We started from a minibinder of 93 residues, modelled in complex with its target, a TIGR02647 family protein.

The target had this sequence: MSYTPELVAELEILVLFPLDSTKEGLKVHQTAAPTAIAAAKRLHAKGLIDQPDGGYLTSLGRDAAEQAQTLLTILTTATTKEAA

And this was the starting design: SSKKLSKKERKEVAEEVLEEIEEYLEEGGEPDEFEPKASYKELDQVADAFVDYGEENYPGKVPTTYQGPSALFRQIAKDKKLLKIFKEFVKNQ

The two are predicted to dock like this:
């Protein structure tokens, strides 16, 4: 299994959601890139977000977004270790 | 639909938000803490129109994915170039 471009686009949307509050969600505006619009629709179809253009994370969506953010942090931190 | 702002009402909300941002920054406020006073529905309609304006006139310079209208206005407060575009938007309403 690999990260397809479509899965990467979904991860990019997931990491944009706020994780420290449920007051705000996400809006993918109608002028966003077609790949972002399509990724949001797929996330909605998978039951990860409650609207096709963002809205709020579901319980499963929050679990996924937390993992995506943690992975992104680990990968970006590892590449910045100076001597390594 | 019964909550949709008229063009004039939307312009007034946009002007109020701009004034709030400018005053907040002049007072030395932290952009990431800025909180506009208008309701979510009013802010959302202003944000929606602003993003349309930005994509029409400055493609790629205005966020098209954001954590809701308050978060967008915090981004505007933080980014001088984005604030300049927002000022133009308000004037052109």
């Amino acid at each position: 299994m690999s990260y397809t471009p479509e899965l990467v686009a979904e991860l990019e949307i997931l990491v944009l959601f706020p994780l420290d509050s449920t007051k705000e969600g996400l809006k993918v505006h109608q002028t966003a890139a077609p790949t972002a619009i399509a990724a949001a629709k797929r996330l909605h179809a998978k039951g990860l977000i409650d609207q096709p253009d963002g809205g709020y994370l579901t319980s499963l969506g929050r679990d996924a977004a937390e993992q995506a953010q943690t992975l992104l942090t680990i990968l970006t931190t590892a590449t910045t270790k100076e001597a390594a | 639909s019964s909550k949709k702002l008229s063009k004039k009402e939307r312009k007034e909300v946009a002007e109020e938000v701009l004034e709030e941002i400018e005053e907040y920054l002049e007072e030395g406020g932290e952009p990431d803490e800025f909180e506009p006073k208008a309701s979510y529905k009013e802010l959302d309609q202003v944000a929606d129109a602003f993003v349309d304006y930005g994509e029409e006139n400055y493609p790629g310079k205005v966020p098209t994915t954001y954590q809701g209208p308050s978060a967008l206005f915090r981004q505007i407060a933080k980014d001088k170039k984005l604030l300049k575009i927002f000022k133009e938007f308000v004037k052109n309403q």

All the structures and outcomes here are computed predictions, and none has been checked by experiment.

The binder laid one of its loops alongside a loop of the target. Binder Thr64 and Tyr66 made backbone-to-backbone hydrogen bonds with target His29 and Lys27, respectively, and between them Thr65 rested against target Leu16, Leu26 and Val28. Next along, Gln67 reached the backbone of target Leu16. From the binder's second helix, Asp48 and Val51 met target His29 and Glu55 touched target Thr31, while Arg74, on the third helix, formed a salt bridge with target Glu24.

Each mutant was built from the best design so far, which I'll call the parent, and compared with it.

The first mutant, T64E, scored below the parent. The threonine in the binder's loop had lain against target Thr31 and Ala32. Glutamate kept those contacts and the backbone bond to His29, and added hydrogen bonds to Thr31 and the backbone of Ala32. Nearby, binder Asp48 gained a salt bridge to target Lys27 but lost its backbone hydrogen bond to His29. Perhaps the new bonds did not repay the cost of drawing a charged group out of water. We kept the threonine.

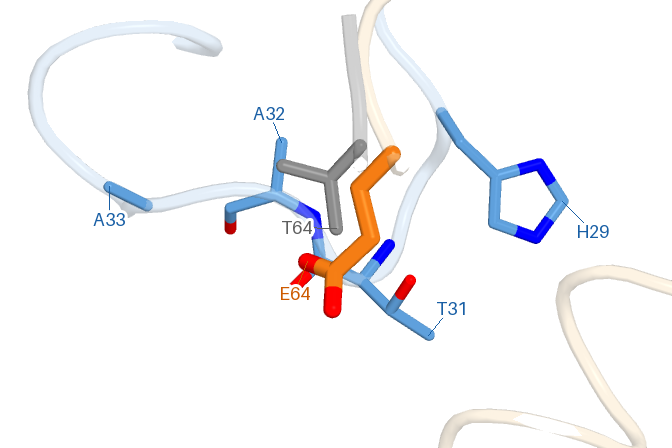
T64E beside target His29, Thr31 and Ala32, with the old side chain in gray, the new one in orange and target residues in blue. These views use one predicted model apiece and draw its polar contacts as dashes; the text counts only contacts that most of the models share.

Further along the loop, Q67I scored about level with the parent. Glutamine had touched target Pro18 and hydrogen-bonded to the backbone of Leu16. Isoleucine gave up that bond and nestled against Pro18, Glu24 and Leu26, while binder Gly68 paired its backbone with that of target Gly25. Gain and loss may have cancelled, and the parent stayed as it was.

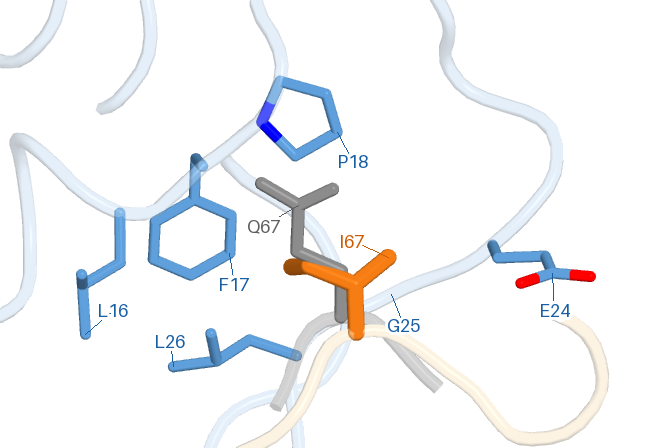
Q67I with the target's Leu16, Pro18, Glu24, Gly25 and Leu26.

A71I, on the third helix, scored far below the parent. Alanine had only grazed target Glu24, and with isoleucine the binder could no longer be placed reliably on the target, so there were no new contacts to inspect. One possibility is that a bulky, branched, nonpolar side chain had no room beside that acidic residue.

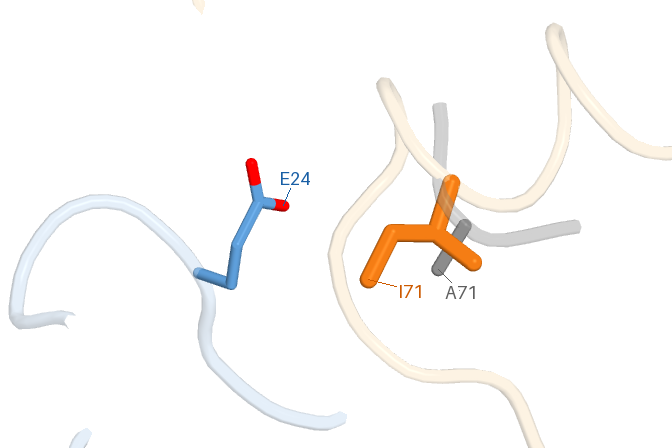
The A71I site next to target Glu24.

On the second helix, V51F scored well under the parent, by a large margin. Valine had sat against target His29, and the phenylalanine mutant gave no trustworthy arrangement of the complex. Remember that binder Asp48 and Thr64 also held this histidine. A large aromatic ring could plausibly have crowded that whole junction.

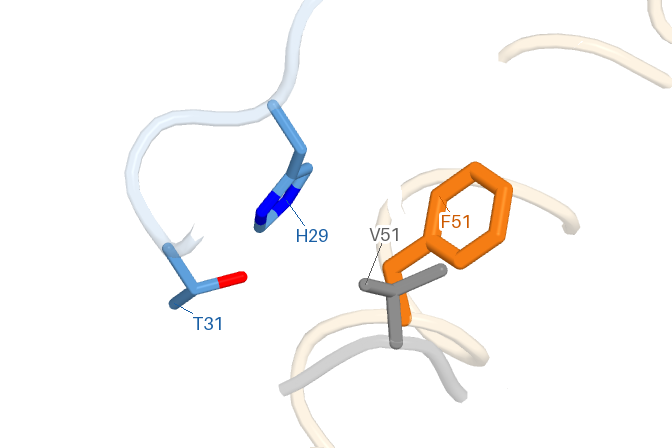
V51F shown with target His29 and Thr31.

One helical turn along, E55A scored above the parent. Glutamate had leaned on target Thr31, and alanine did the same, so the contacts alone did not explain the gain. Alanine generally suits a helix, and it may have helped to remove a charge that had no salt-bridge partner on the target. This mutant became the parent.

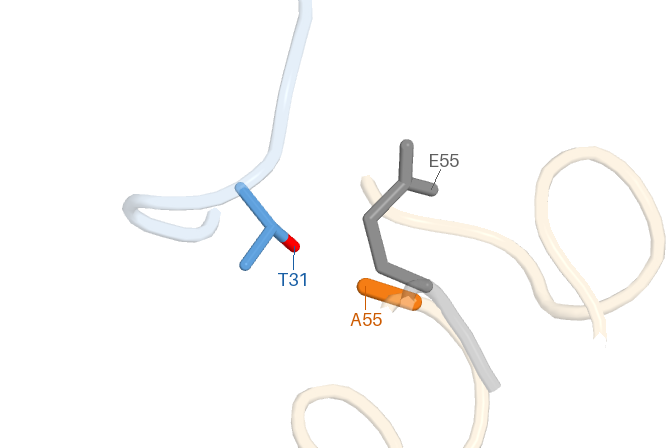
E55A facing target Thr31.

Back in the loop, Q67N scored above that new parent. Asparagine carries the same amide as glutamine on a side chain one carbon shorter. It let go of target Pro18, kept the hydrogen bond to the backbone of Leu16, and added a bond to the backbone of Gly25. My reading is that the shorter amide fitted neatly between these stretches of the target, with less flexibility to lose on settling there. We carried Asn67 forward along with Ala55.

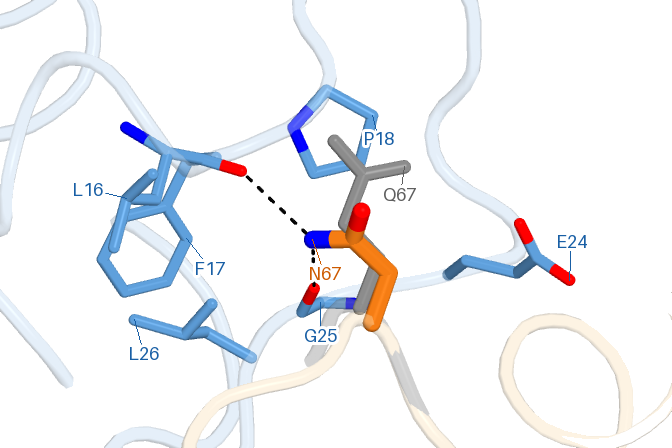
Q67N among target Leu16, Pro18 and Gly25.

With T64R, the design scored below the parent. Arginine preserved threonine's backbone bond to target His29 and its contacts with Thr31 and Ala32, and it also hydrogen-bonded to the backbone of Thr31. So a long side chain of either charge had now added hydrogen bonding here without benefit. That suggested a compact residue already supplied what this position needed.

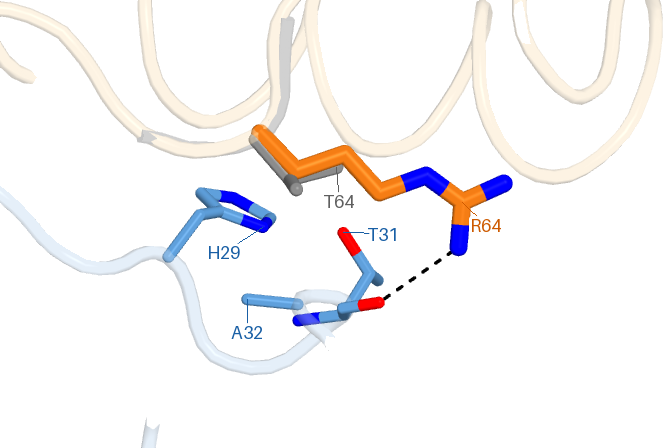
T64R alongside target His29, Thr31 and Ala32.

The next mutant, N67T, scored far below the parent. Asparagine had linked the backbones of target Leu16 and Gly25, whereas with threonine no dependable binding geometry emerged. Threonine is polar too, but it is shorter and branches close to the main chain, so its hydroxyl probably could not stand in for the amide.

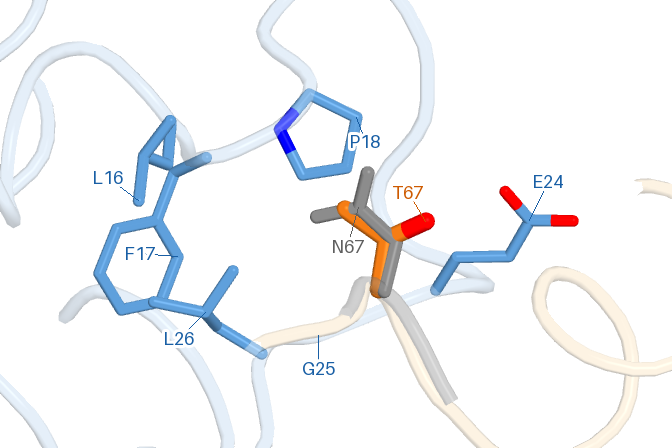
The N67T site with target Leu16, Pro18 and Gly25.

T65I, in the middle of the binder's contact loop, scored above the parent. In that parent, threonine touched target Leu16 and Leu26. Isoleucine kept Leu26, left Leu16, and reached Val28 and Ala32. Both side chains branch at the same point, but isoleucine has an ethyl group in place of the hydroxyl, which likely made it a better match for these nonpolar neighbours. The parent now carried E55A, Q67N and T65I.

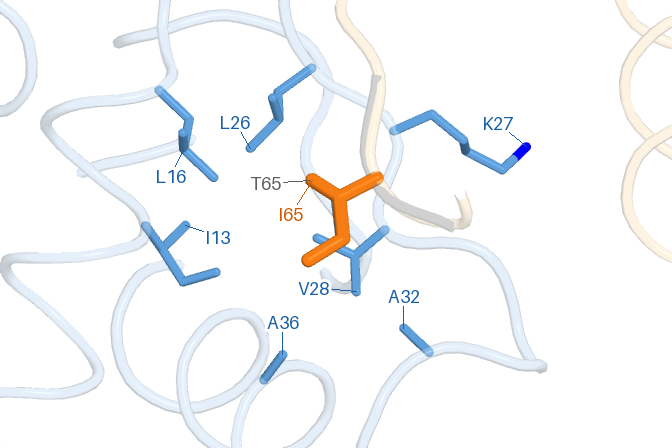
T65I amid target Leu16, Leu26, Val28 and Ala32.

On this background T64E came up again, and it scored about the same as the parent. As before, glutamate retained threonine's contacts and added hydrogen bonds to target Thr31 and the backbone of Ala32. Binder Asp48 again gained the salt bridge to target Lys27 and lost its backbone bond to His29. Such similar contacts did not reveal why the earlier penalty had gone. In neither setting was glutamate an improvement, and Thr64 stayed.

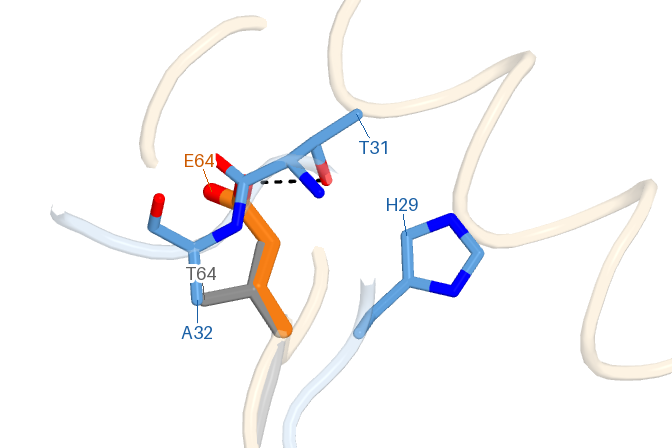
T64E in the later parent, near target His29, Thr31 and Ala32.

S70K, on the third helix, scored on a par with the parent. Serine had only brushed target Glu24, and lysine did no more. You might expect opposite charges to pair up, but no salt bridge appeared, perhaps because the flexible lysine remained mostly in water. The mutation was not kept.

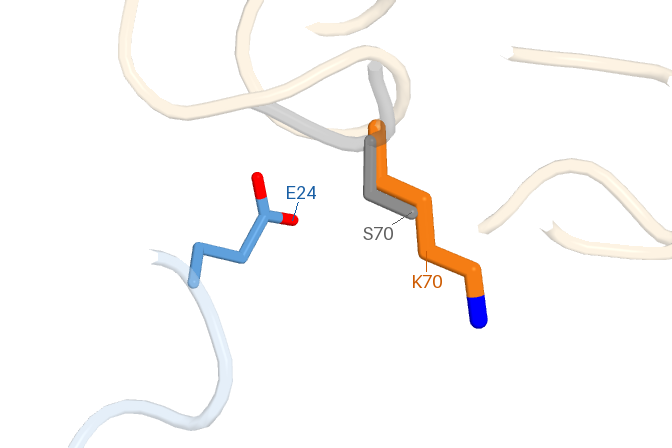
S70K and the target's Glu24.

For E35R, in a binder loop, the score was essentially unchanged from the parent's. Glutamate had made no lasting contact with the target, and arginine brought a positive charge close to target Lys23. Like charges repel, but water may have screened this pair enough for it to matter little. We stayed with glutamate.

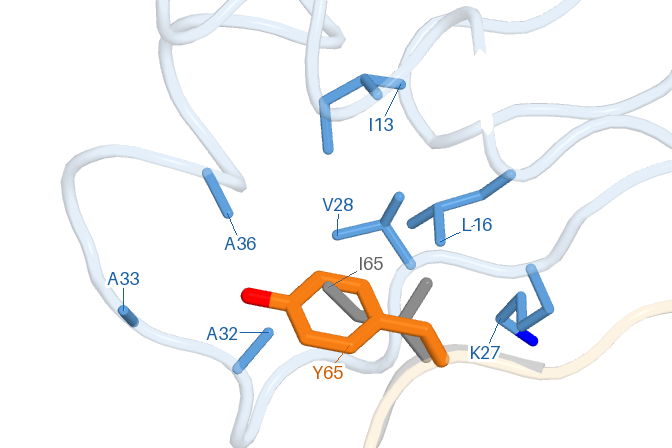
E35R near target Lys23.

Then came I65Y, which scored far below the parent. Isoleucine had fitted against target Leu26, Val28 and Ala32. Tyrosine kept Val28 and Ala32 and reached Leu16 and Ala36, but lost Leu26. The ring may have been too large for this spot, or its hydroxyl poorly suited to nonpolar surroundings. With threonine and tyrosine both ranking under isoleucine, the position seemed to prefer a medium-sized, purely hydrocarbon side chain.

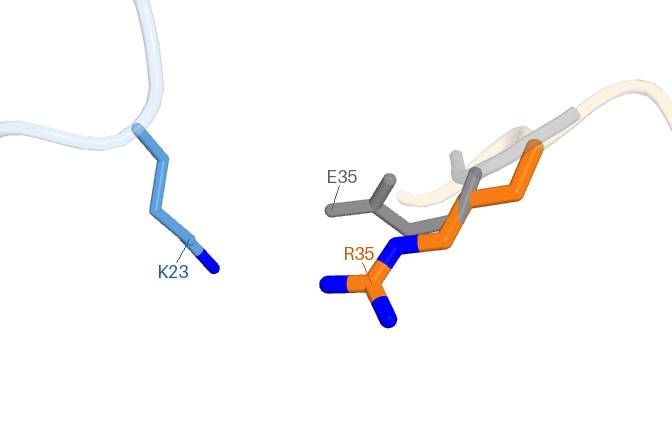
I65Y with target Leu16, Val28, Ala32 and Ala36.

N67T returned, now on the parent containing Ile65, and scored below it. This time the complex could be modelled with contacts to examine. Threonine lay against target Pro18, and asparagine's hydrogen bonds to the backbones of Leu16 and Gly25 were gone. Binder Gly68 picked up a backbone bond to target Gly25, which apparently did not make up the loss. Ile65 may have steadied the loop enough to soften the fall, but asparagine was preferred in both backgrounds.

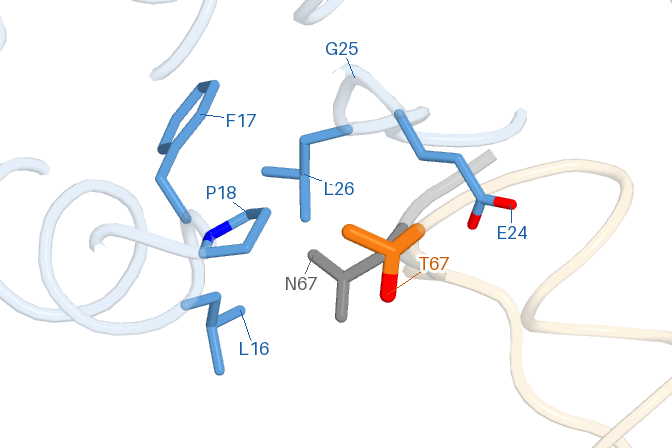
N67T in the later parent, beside target Leu16, Pro18 and Gly25.

D44S, on the second helix, scored roughly even with the parent. Aspartate had formed a salt bridge with target Lys27, while serine made no consistent contact, and binder Asp48 also lost a hydrogen bond to target His29. Those losses did not show in the outcome. Salt bridges exposed to water often contribute little, which may have been the case here. Asp44 remained in the parent.

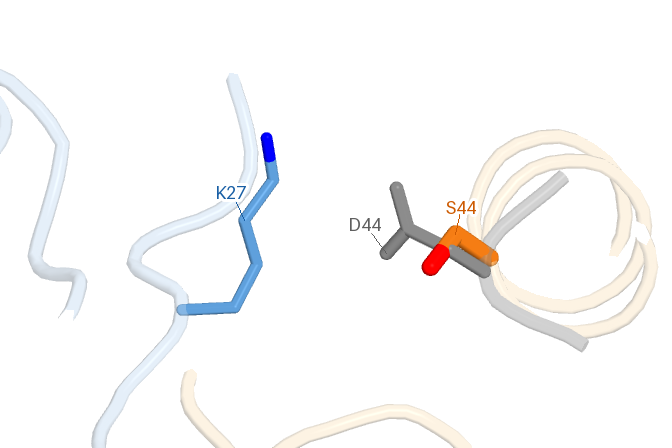
D44S opposite target Lys27.

On the first helix, E19K scored neither clearly above nor below the parent. Neither the glutamate nor the lysine engaged the target in any sustained way, so the charge reversal was probably too remote to matter. It was not carried forward.

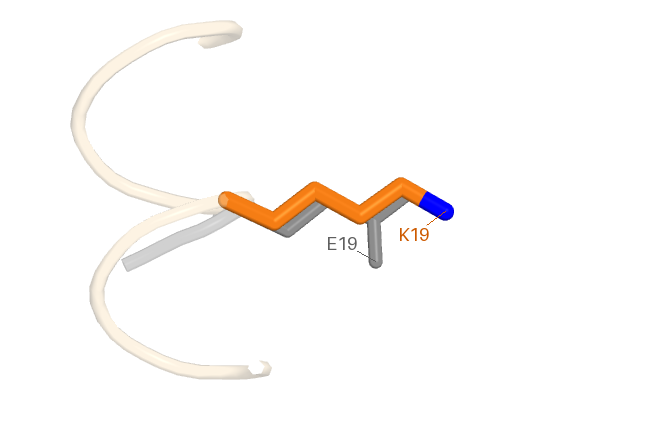
The E19K site, with no target residue near enough to be drawn.

Y66W, in the contact loop, scored below the parent. Tyrosine had rested on target Lys27 and paired with it backbone to backbone. Tryptophan did both and also touched His29. Meanwhile binder Ile65 gained contact with target Leu16, and binder Asp52 stopped leaning on target His29. The larger ring may have disturbed the arrangement around that histidine, and we kept the tyrosine.

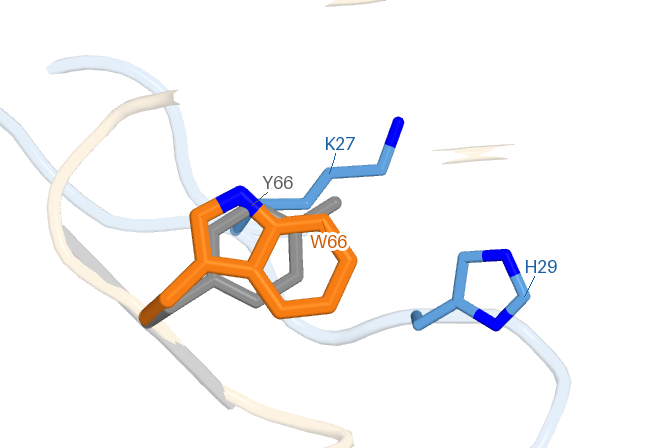
Y66W against target Lys27 and His29.

The best design overall therefore carried E55A, T65I and Q67N, and it scored far above the starting design, with a confidently predicted interface.

Its sequence was: SSKKLSKKERKEVAEEVLEEIEEYLEEGGEPDEFEPKASYKELDQVADAFVDYGAENYPGKVPTIYNGPSALFRQIAKDKKLLKIFKEFVKNQ

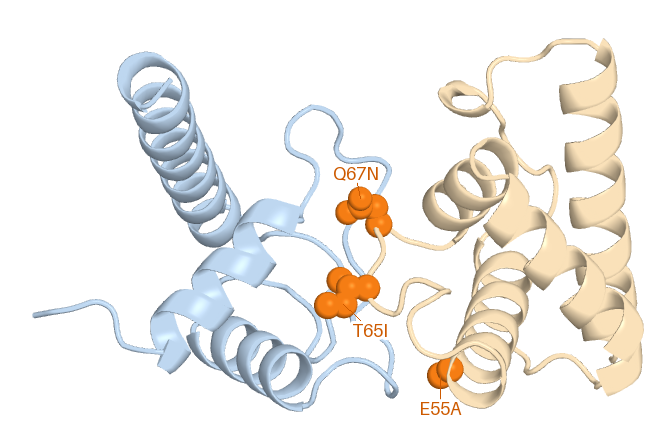
The whole final complex, with the target in pale blue, the binder in pale orange and the side chains that differ from the start as orange spheres.

So what did this target want from a binder? The predictions favored an interface carried by the binder's loop at positions 64 to 67, with its backbone paired to target Lys27 and His29. They favored a compact threonine at 64, a medium-sized nonpolar isoleucine at 65 against target Leu26, Val28 and Ala32, and tyrosine over tryptophan at 66. At 67 they favored the short amide of asparagine, bridging the backbones of target Leu16 and Gly25. On the supporting helices they preferred modest side chains: valine at 51 against target His29, and alanine at 55 and 71. Binder Asp48, Asp52 and Arg74 supplied polar contacts to target His29, Gln30 and Glu24, respectively, although no mutant changed them directly.

What the predictions disfavored most was extra bulk at 51 and 71, tyrosine at 65, and threonine at 67. Long charged residues at 64 were neutral at best, and charge changes at 19, 35, 44 and 70 made little difference. The favored side chains matched the size and polarity of their surroundings, and extra contacts alone were no guarantee of a better design.